Biochemist: A glutamine near the end of a helix sits under the nanobody's CDR3 loop in this site. The target is a helix-turn-helix protein from Sphingobacteriaceae.

Target: MAKKEKKEPIYRIGAILAEQGVKKEVFAGLVGVNSGTVSEWINHKGYPEASRLPKIAEVLNVNRQLLLIETKPKEGKSPAQIKTEEKETR

Starting nanobody: QVKLQESGGGLVQPGESLTLSCAVSVRLSNVGWMGWYRQAPGKQREMVASILRSGEEVYLDSVKGRFTVSRDNTKNTVKLQMNSLKPEDTAIYYCNAHLRRRGRVRTYWGQGTQVTVSS

Co-folded model of the target and the binder:
Amino acid sequence: MAKKEKKEPIYRIGAILAEQGVKKEVFAGLVGVNSGTVSEWINHKGYPEASRLPKIAEVLNVNRQLLLIETKPKEGKSPAQIKTEEKETR
Amino acid sequence: QVKLQESGGGLVQPGESLTLSCAVSVRLSNVGWMGWYRQAPGKQREMVASILRSGEEVYLDSVKGRFTVSRDNTKNTVKLQMNSLKPEDTAIYYCNAHLRRRGRVRTYWGQGTQVTVSS
Repeated sequence: MAKKEKKEPIYRIGAILAEQGVKKEVFAGLVGVNSGTVSEWINHKGYPEASRLPKIAEVLNVNRQLLLIETKPKEGKSPAQIKTEEKETR
Repeated sequence: QVKLQESGGGLVQPGESLTLSCAVSVRLSNVGWMGWYRQAPGKQREMVASILRSGEEVYLDSVKGRFTVSRDNTKNTVKLQMNSLKPEDTAIYYCNAHLRRRGRVRTYWGQGTQVTVSS
């Protein structure tokens, strides 16, 4: 059987789980999906439905926007802007 | 340091009841979800029951209708009422809590309490 192809990384769910020490199986049970579905999200082979994002954010205790991989518009940035963005990761 | 302490485990006969309690060293208002997990010898740890910040309860299918999870924010405790106990419920029961401190969200586990239902 063909394996699912990797998709563009959009969500940082796997990173958040690792930061918080939450096992994939625990998260799956709390959200109401199987562990394979969570594996796909973590490995960027599938996306959660948008309707699940409030529940995912609740379970992870983060604002919904923190579920997304942060990006910036591509343009020339001043050194001050870069340093400010680095401090925001605190 | 965040500490979780389970109590209420023991040896019982099939059909009897136990109430497990987990005391948490921080205010439960700072706690997201809490839950009970169990691990029998030679098996993986599995979720038994969890209660979300919203109050939503999640149960393992095999314990639905027999077990009830609750949290008491005034006493900083979470409880698991276990009714109609069966030998297959024999395990070490762990509580856990998912909470925010100093801007970080982490999961904490207790040391476990043994529940034995005689066969």

Structural biologist: That is the target's Gln20, numbering each chain sequentially rather than by an antibody scheme. Nearby, the binder's Trp33 rests on the target's Val22, Val26, Leu30 and Val59. All structures and effects here are computed, not measured.

Biochemist: Is the binder improved by asparagine in place of Leu52 and lysine in place of Arg100?

Structural biologist: It appears not; predicted binding worsens sharply. Leu52 in CDR2 lies against the target's Lys55 and Glu58, while Arg100 in CDR3 grazes its Asn61. The mutant has no reliable placement, and either replacement could be responsible.

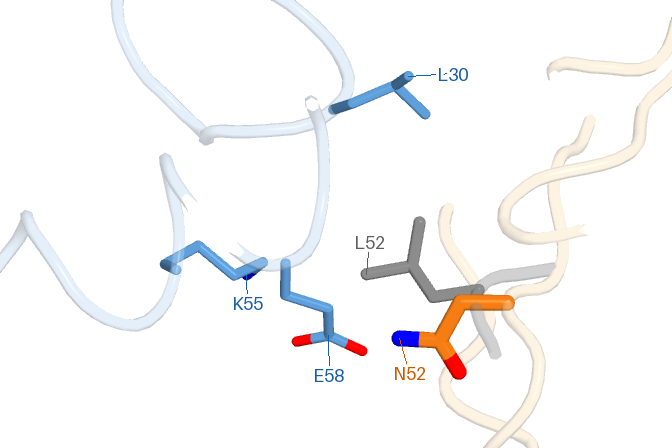
Asparagine in place of Leu52, overlaid on the earlier pose by target Leu30, Lys55 and Glu58, with the old side chain gray, the new orange and the target blue. Throughout, dashed lines are the polar contacts of just the one model drawn; only those that persist from model to model count as bonds in the text.

Biochemist: Is asparagine in place of Gly32 an upgrade or a downgrade?

Structural biologist: A predicted upgrade. Glycine at this CDR1 position makes no steady contact, whereas asparagine hydrogen-bonds to the target's backbone at Glu58 and Val59 and touches Asn61. Its amide probably satisfies carbonyls exposed at the helix end, outweighing some lost CDR2 contacts. This becomes the incumbent, the design that later mutants build on.

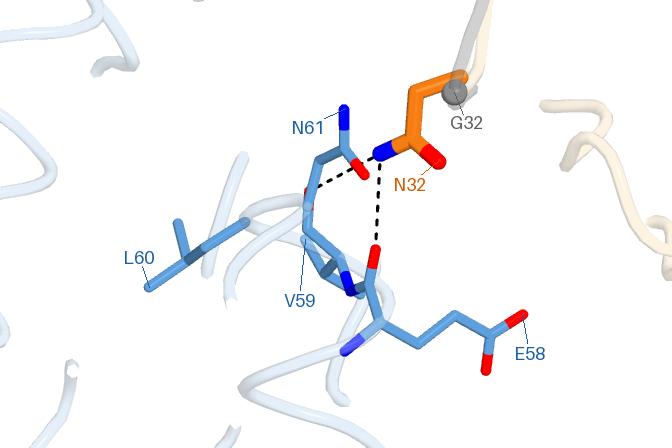
Asparagine in place of Gly32, with target Glu58, Val59 and Asn61.

Biochemist: Is arginine in place of Val58, with phenylalanine in place of Thr107, worth pursuing?

Structural biologist: No, it is expected to bind worse. Val58 in CDR2 only brushes the target's Gly29; arginine bonds to the target's Leu30 backbone but brings positive charge near Lys55. In CDR3, phenylalanine covers the target's Gly21, Val22 and Val26 but lacks threonine's side-chain bond to the Gln20 backbone. Either cost might dominate.

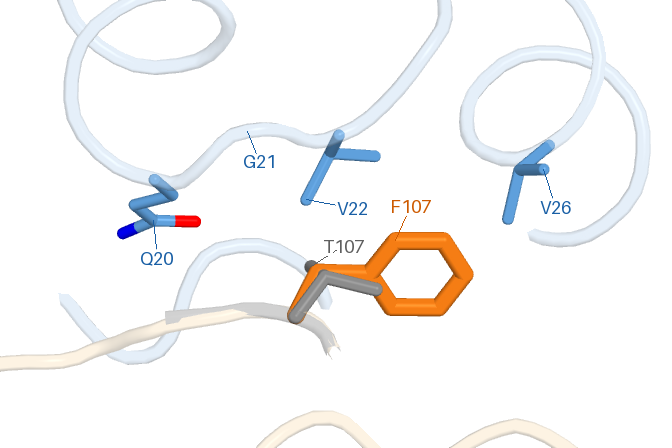
Phenylalanine in place of Thr107, with target Gln20, Gly21, Val22 and Val26.

Biochemist: Does affinity improve with glycine in place of Arg100 and arginine in place of Thr107?

Structural biologist: No, predicted affinity drops steeply. In the incumbent, these residues bond to the target's backbone at Asn61 and Gln20, respectively. Changing both may loosen CDR3, but the docking is too uncertain to tell.

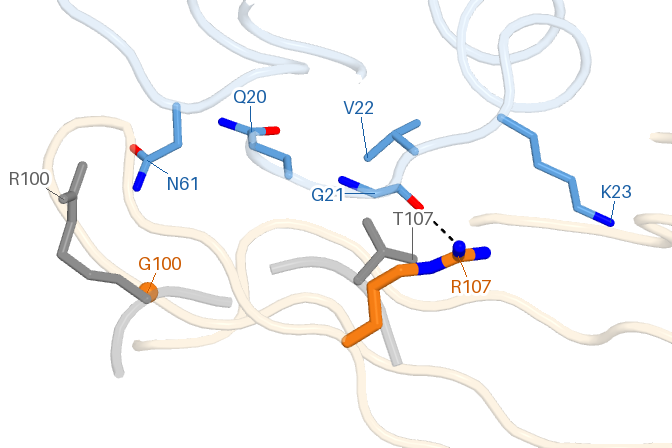
Glycine in place of Arg100 and arginine in place of Thr107, with target Gln20 and Asn61.

Biochemist: Does binding get worse or better with proline in place of Asn32?

Structural biologist: Much worse, most likely, with no dependable pose. Proline cannot donate asparagine's hydrogen bonds to the target's Glu58 and Val59. Since glycine also lacks the amide yet docks, proline's rigid ring may additionally distort CDR1.

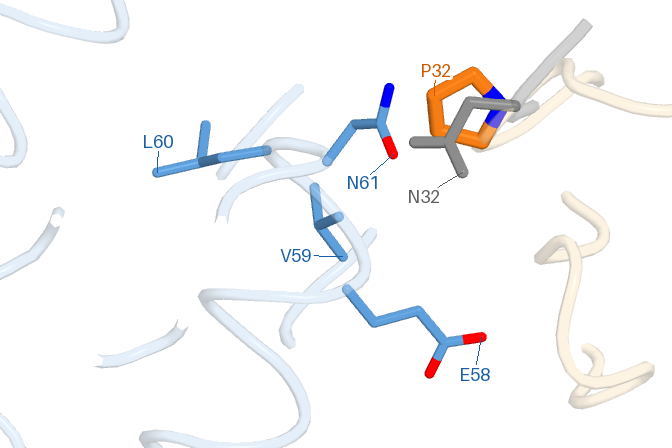
Proline in place of Asn32, with target Glu58, Val59 and Asn61.

Biochemist: Do we gain affinity from arginine in place of Trp33 and asparagine in place of Thr107?

Structural biologist: No, the prediction is a large loss, and the complex becomes uncertain. Tryptophan covers the target's hydrophobic patch and bonds to its Val59 backbone. A charged side chain seems ill suited there, though losing threonine beside the target's Gln20 could contribute.

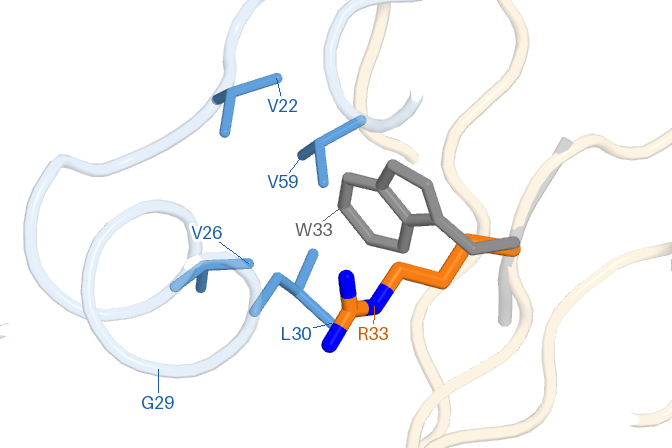
Arginine in place of Trp33, overlaid on the earlier pose by target Val22, Val26, Leu30 and Val59.

Biochemist: Is the binder improved by leucine in place of Asn32 and aspartate in place of Val105?

Structural biologist: It appears not; modelled binding worsens. Leucine still touches the target's Asn61 but cannot bond to the helix end. Aspartate keeps valine's contact with the target's Gln20 and adds bonds to Gln20 and Asn61, while other CDR3 contacts disappear. The missing amide is a plausible cause, though not isolated.

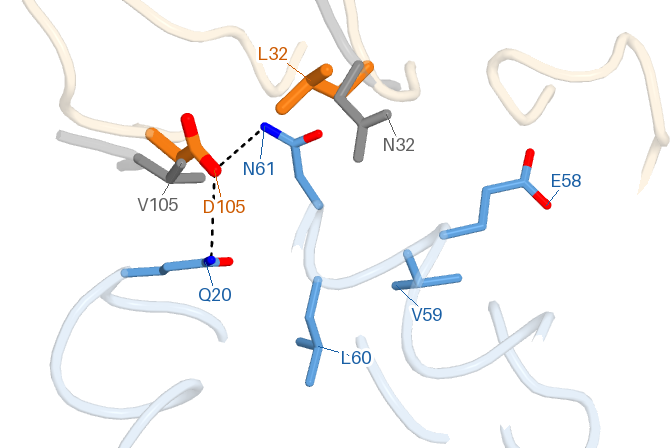
Leucine in place of Asn32 and aspartate in place of Val105, with target Gln20, Glu58, Val59 and Asn61.

Biochemist: Is histidine in place of Val105 an upgrade or a downgrade?

Structural biologist: Neither; a sideways move in the prediction. Histidine still touches the target's Gln20 and adds a bond to Asn61, but the binder's Arg100 and Thr107 give up hydrogen bonds. These may cancel, and valine stays.

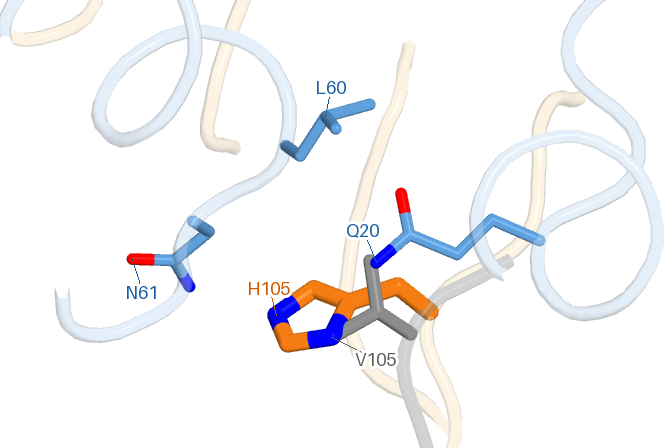
Histidine in place of Val105, with target Gln20 and Asn61.

Biochemist: Is tryptophan in place of His98 worth pursuing?

Structural biologist: No, it is predicted to bind far worse. This CDR3 histidine bonds to the target's Gln20 and nestles against Leu60. The larger ring may not fit, although no trustworthy pose emerges to confirm that.

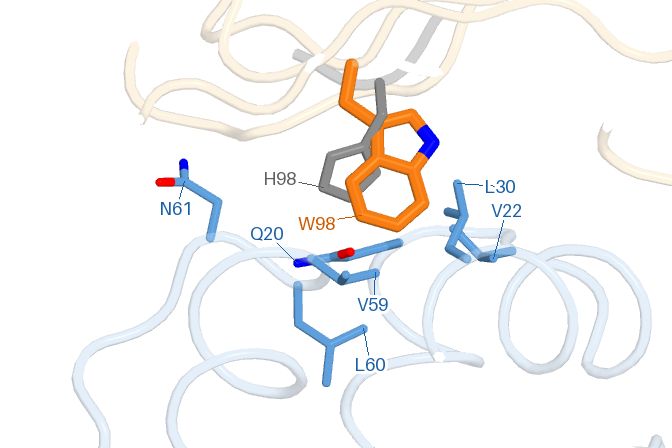
Tryptophan in place of His98, with target Gln20 and Leu60.

Biochemist: Does tyrosine in place of Leu52 improve affinity?

Structural biologist: No, computed affinity falls heavily, and the placement becomes unreliable. Leucine now only skims the target's Leu30, Lys55 and Glu58, so lost contacts explain little. Tyrosine may simply be too bulky.

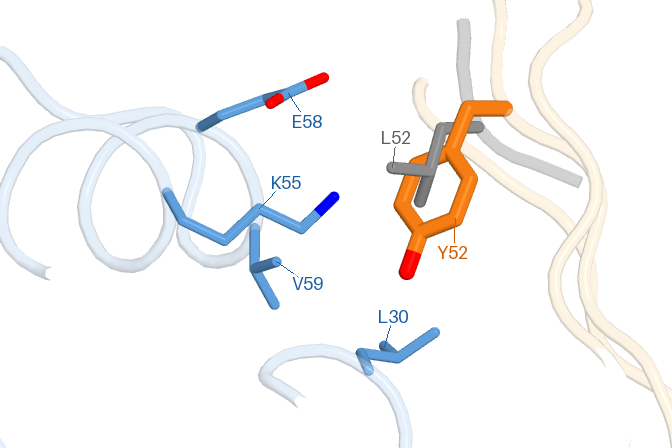
Tyrosine in place of Leu52, overlaid on the earlier pose by target Leu30, Lys55 and Glu58.

Biochemist: Does binding get worse or better with valine in place of Leu28?

Structural biologist: Much better, most likely. Neither residue steadily touches the target, so contacts do not explain it. Perhaps the smaller, beta-branched side chain helps shape CDR1. This is the new incumbent.

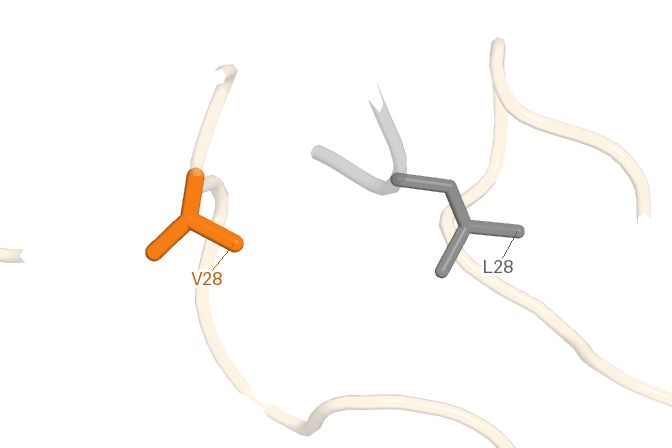
Valine in place of Leu28, with the old binder overlaid on the new pose and no target residue near enough to draw.

Biochemist: Is arginine in place of His98 a gain-of-affinity replacement?

Structural biologist: No, it greatly reduces predicted affinity. Arginine reaches the target's Gln20 backbone and Val22, abandoning histidine's contact with Leu60. The binder's Trp33 also loses its bond to the target's Val59. Together with the tryptophan mutant, this suggests that the spot needs histidine's compact size.

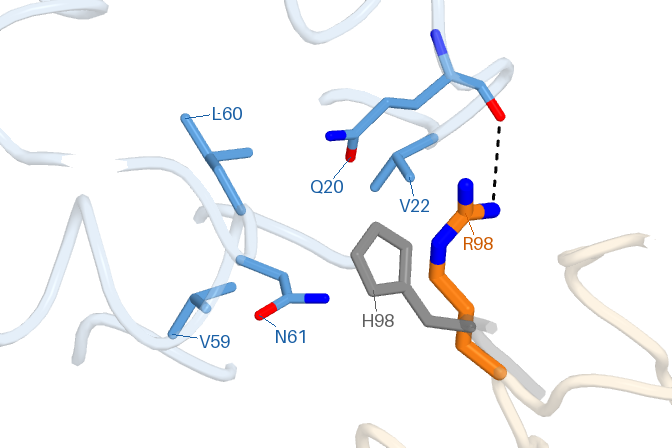
Arginine in place of His98, with target Gln20, Val22, Val59 and Leu60.

Biochemist: Is the binder improved by aspartate in place of Asn30 and phenylalanine in place of Asn96?

Structural biologist: It appears so in the prediction. Aspartate in CDR1 gives up a faint contact with the target's Asn61. Phenylalanine in CDR3 settles against the target's Val26, which asparagine hardly reaches. In the framework, Tyr37 now meets the target's Lys23, and Arg45 forms a salt bridge with its Glu25. The ring plausibly helps, though the replacements arrive together. Both join the incumbent.

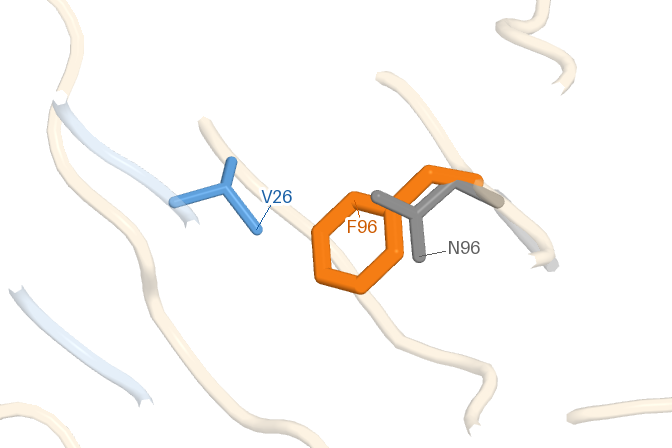
Phenylalanine in place of Asn96, with target Val26.

Biochemist: Is serine in place of Arg53, with methionine in place of Phe96, an upgrade or a downgrade?

Structural biologist: A large predicted downgrade. Serine in CDR2 loses arginine's light touch on the target's Asn61. Methionine scarcely reaches the target's Val26, and framework contacts with its Lys23 go. A flexible chain may fill that space poorly, but serine could share the blame.

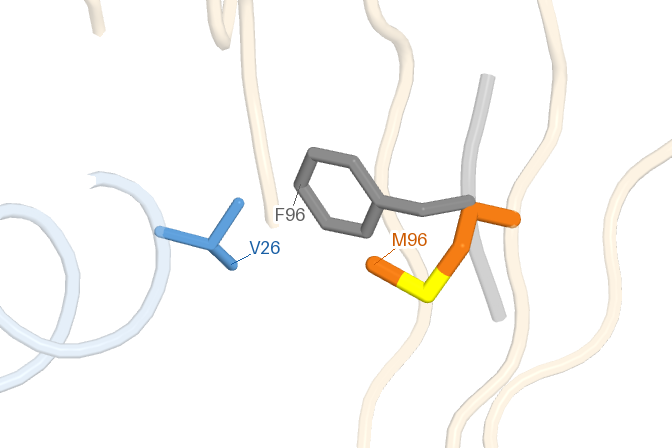
Methionine in place of Phe96, with target Val26.

Biochemist: Is isoleucine in place of Thr107 worth pursuing?

Structural biologist: No, it is expected to bind worse. The backbone pairing with the target's Gln20 survives, and isoleucine touches Gly21 and Val22, but the hydroxyl's bond is gone, along with some framework contacts. Hydrophobic contact apparently cannot substitute for that hydroxyl.

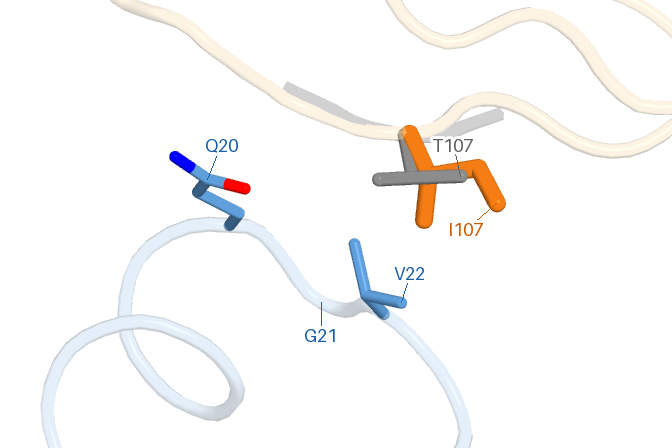
Isoleucine in place of Thr107, with target Gln20, Gly21 and Val22.

Biochemist: Does glutamine in place of Val105 improve affinity?

Structural biologist: No, predicted affinity is about steady. Like histidine, glutamine keeps the contact with the target's Gln20 and bonds to Asn61. An exposed hydrogen bond may merely replace one to water. Valine remains.

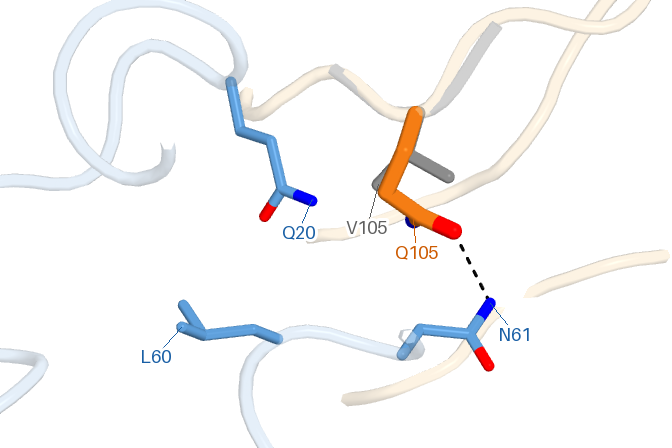
Glutamine in place of Val105, with target Gln20 and Asn61.

Biochemist: Does binding get worse or better with glutamine in place of Phe96?

Structural biologist: Worse, most likely. Glutamine makes only glancing contact with the target's Val26, and framework packing against its Lys23 and Glu25 recedes. This lone replacement supports the idea that the ring matters, since asparagine and methionine also cover that valine poorly.

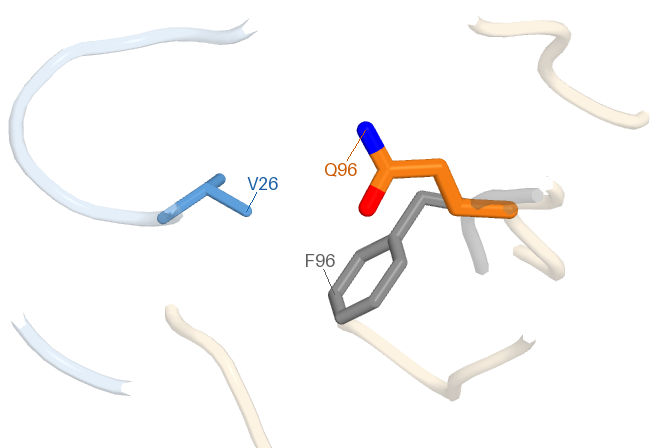
Glutamine in place of Phe96, with target Val26.

Biochemist: Is phenylalanine in place of Arg53 a gain-of-affinity replacement?

Structural biologist: No, it reduces computed affinity. Arginine only grazes the target's Asn61 and phenylalanine makes no steady contact, so the contacts offer little explanation.

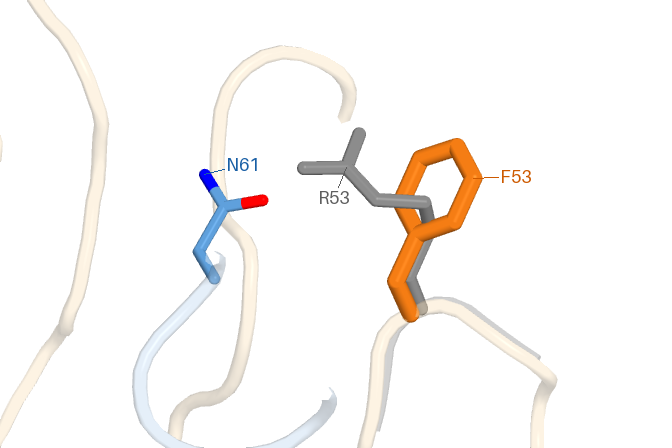
Phenylalanine in place of Arg53, with target Asn61.

Biochemist: Is the binder improved by asparagine in place of Ser50?

Structural biologist: It appears not; predicted binding worsens. Serine in CDR2 just brushes the target's Leu30, while asparagine presses against it. Placing a larger polar group on a hydrophobic surface may cost more than the contact returns.

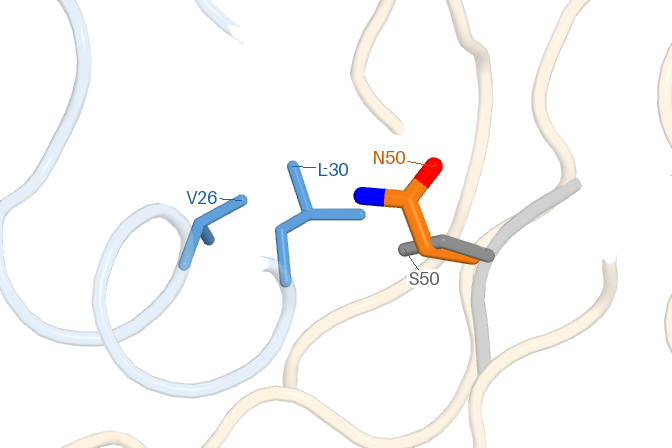
Asparagine in place of Ser50, with target Val26 and Leu30.

Biochemist: Which design comes out best overall?

Structural biologist: The incumbent carrying Val28, Asp30, Asn32 and Phe96. It is predicted to bind far better than the start, with a confidently modelled interface.

Final nanobody: QVKLQESGGGLVQPGESLTLSCAVSVRVSDVNWMGWYRQAPGKQREMVASILRSGEEVYLDSVKGRFTVSRDNTKNTVKLQMNSLKPEDTAIYYCFAHLRRRGRVRTYWGQGTQVTVSS

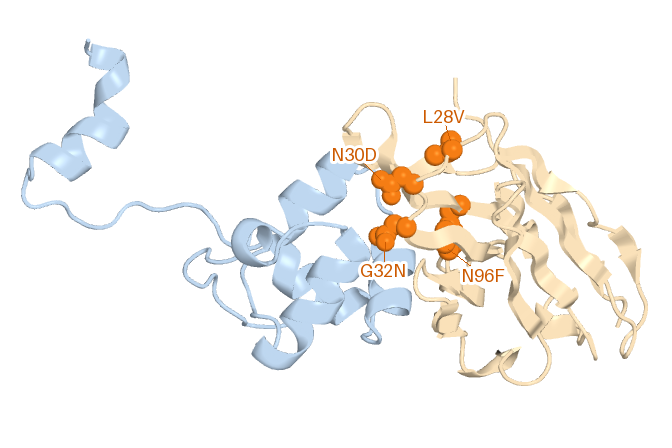
The final complex, with the target pale blue, the binder pale orange and the side chains that differ from the start as orange spheres.

Biochemist: What does this target want from a binder?

Structural biologist: The predictions favor aromatic cover for its hydrophobic patch, with the binder's Trp33 across the middle and Phe96 against the target's Val26. Around that, they favor compact hydrogen bonders: Asn32 at the helix end formed by the target's Glu58 and Val59, and His98 and Thr107 at its Gln20. The binder's Arg45 and Glu56 supply salt bridges to the target's Glu25 and Lys55, though neither is varied here. Away from the interface, valine is preferred to leucine at binder position 28, while position 105 accepts valine, histidine or glutamine.

On the binder, the predictions argue against proline at 32, bulkier residues at 50, 52 and 98, a polar side chain at 96, and giving up Arg53 or the hydroxyl of Thr107.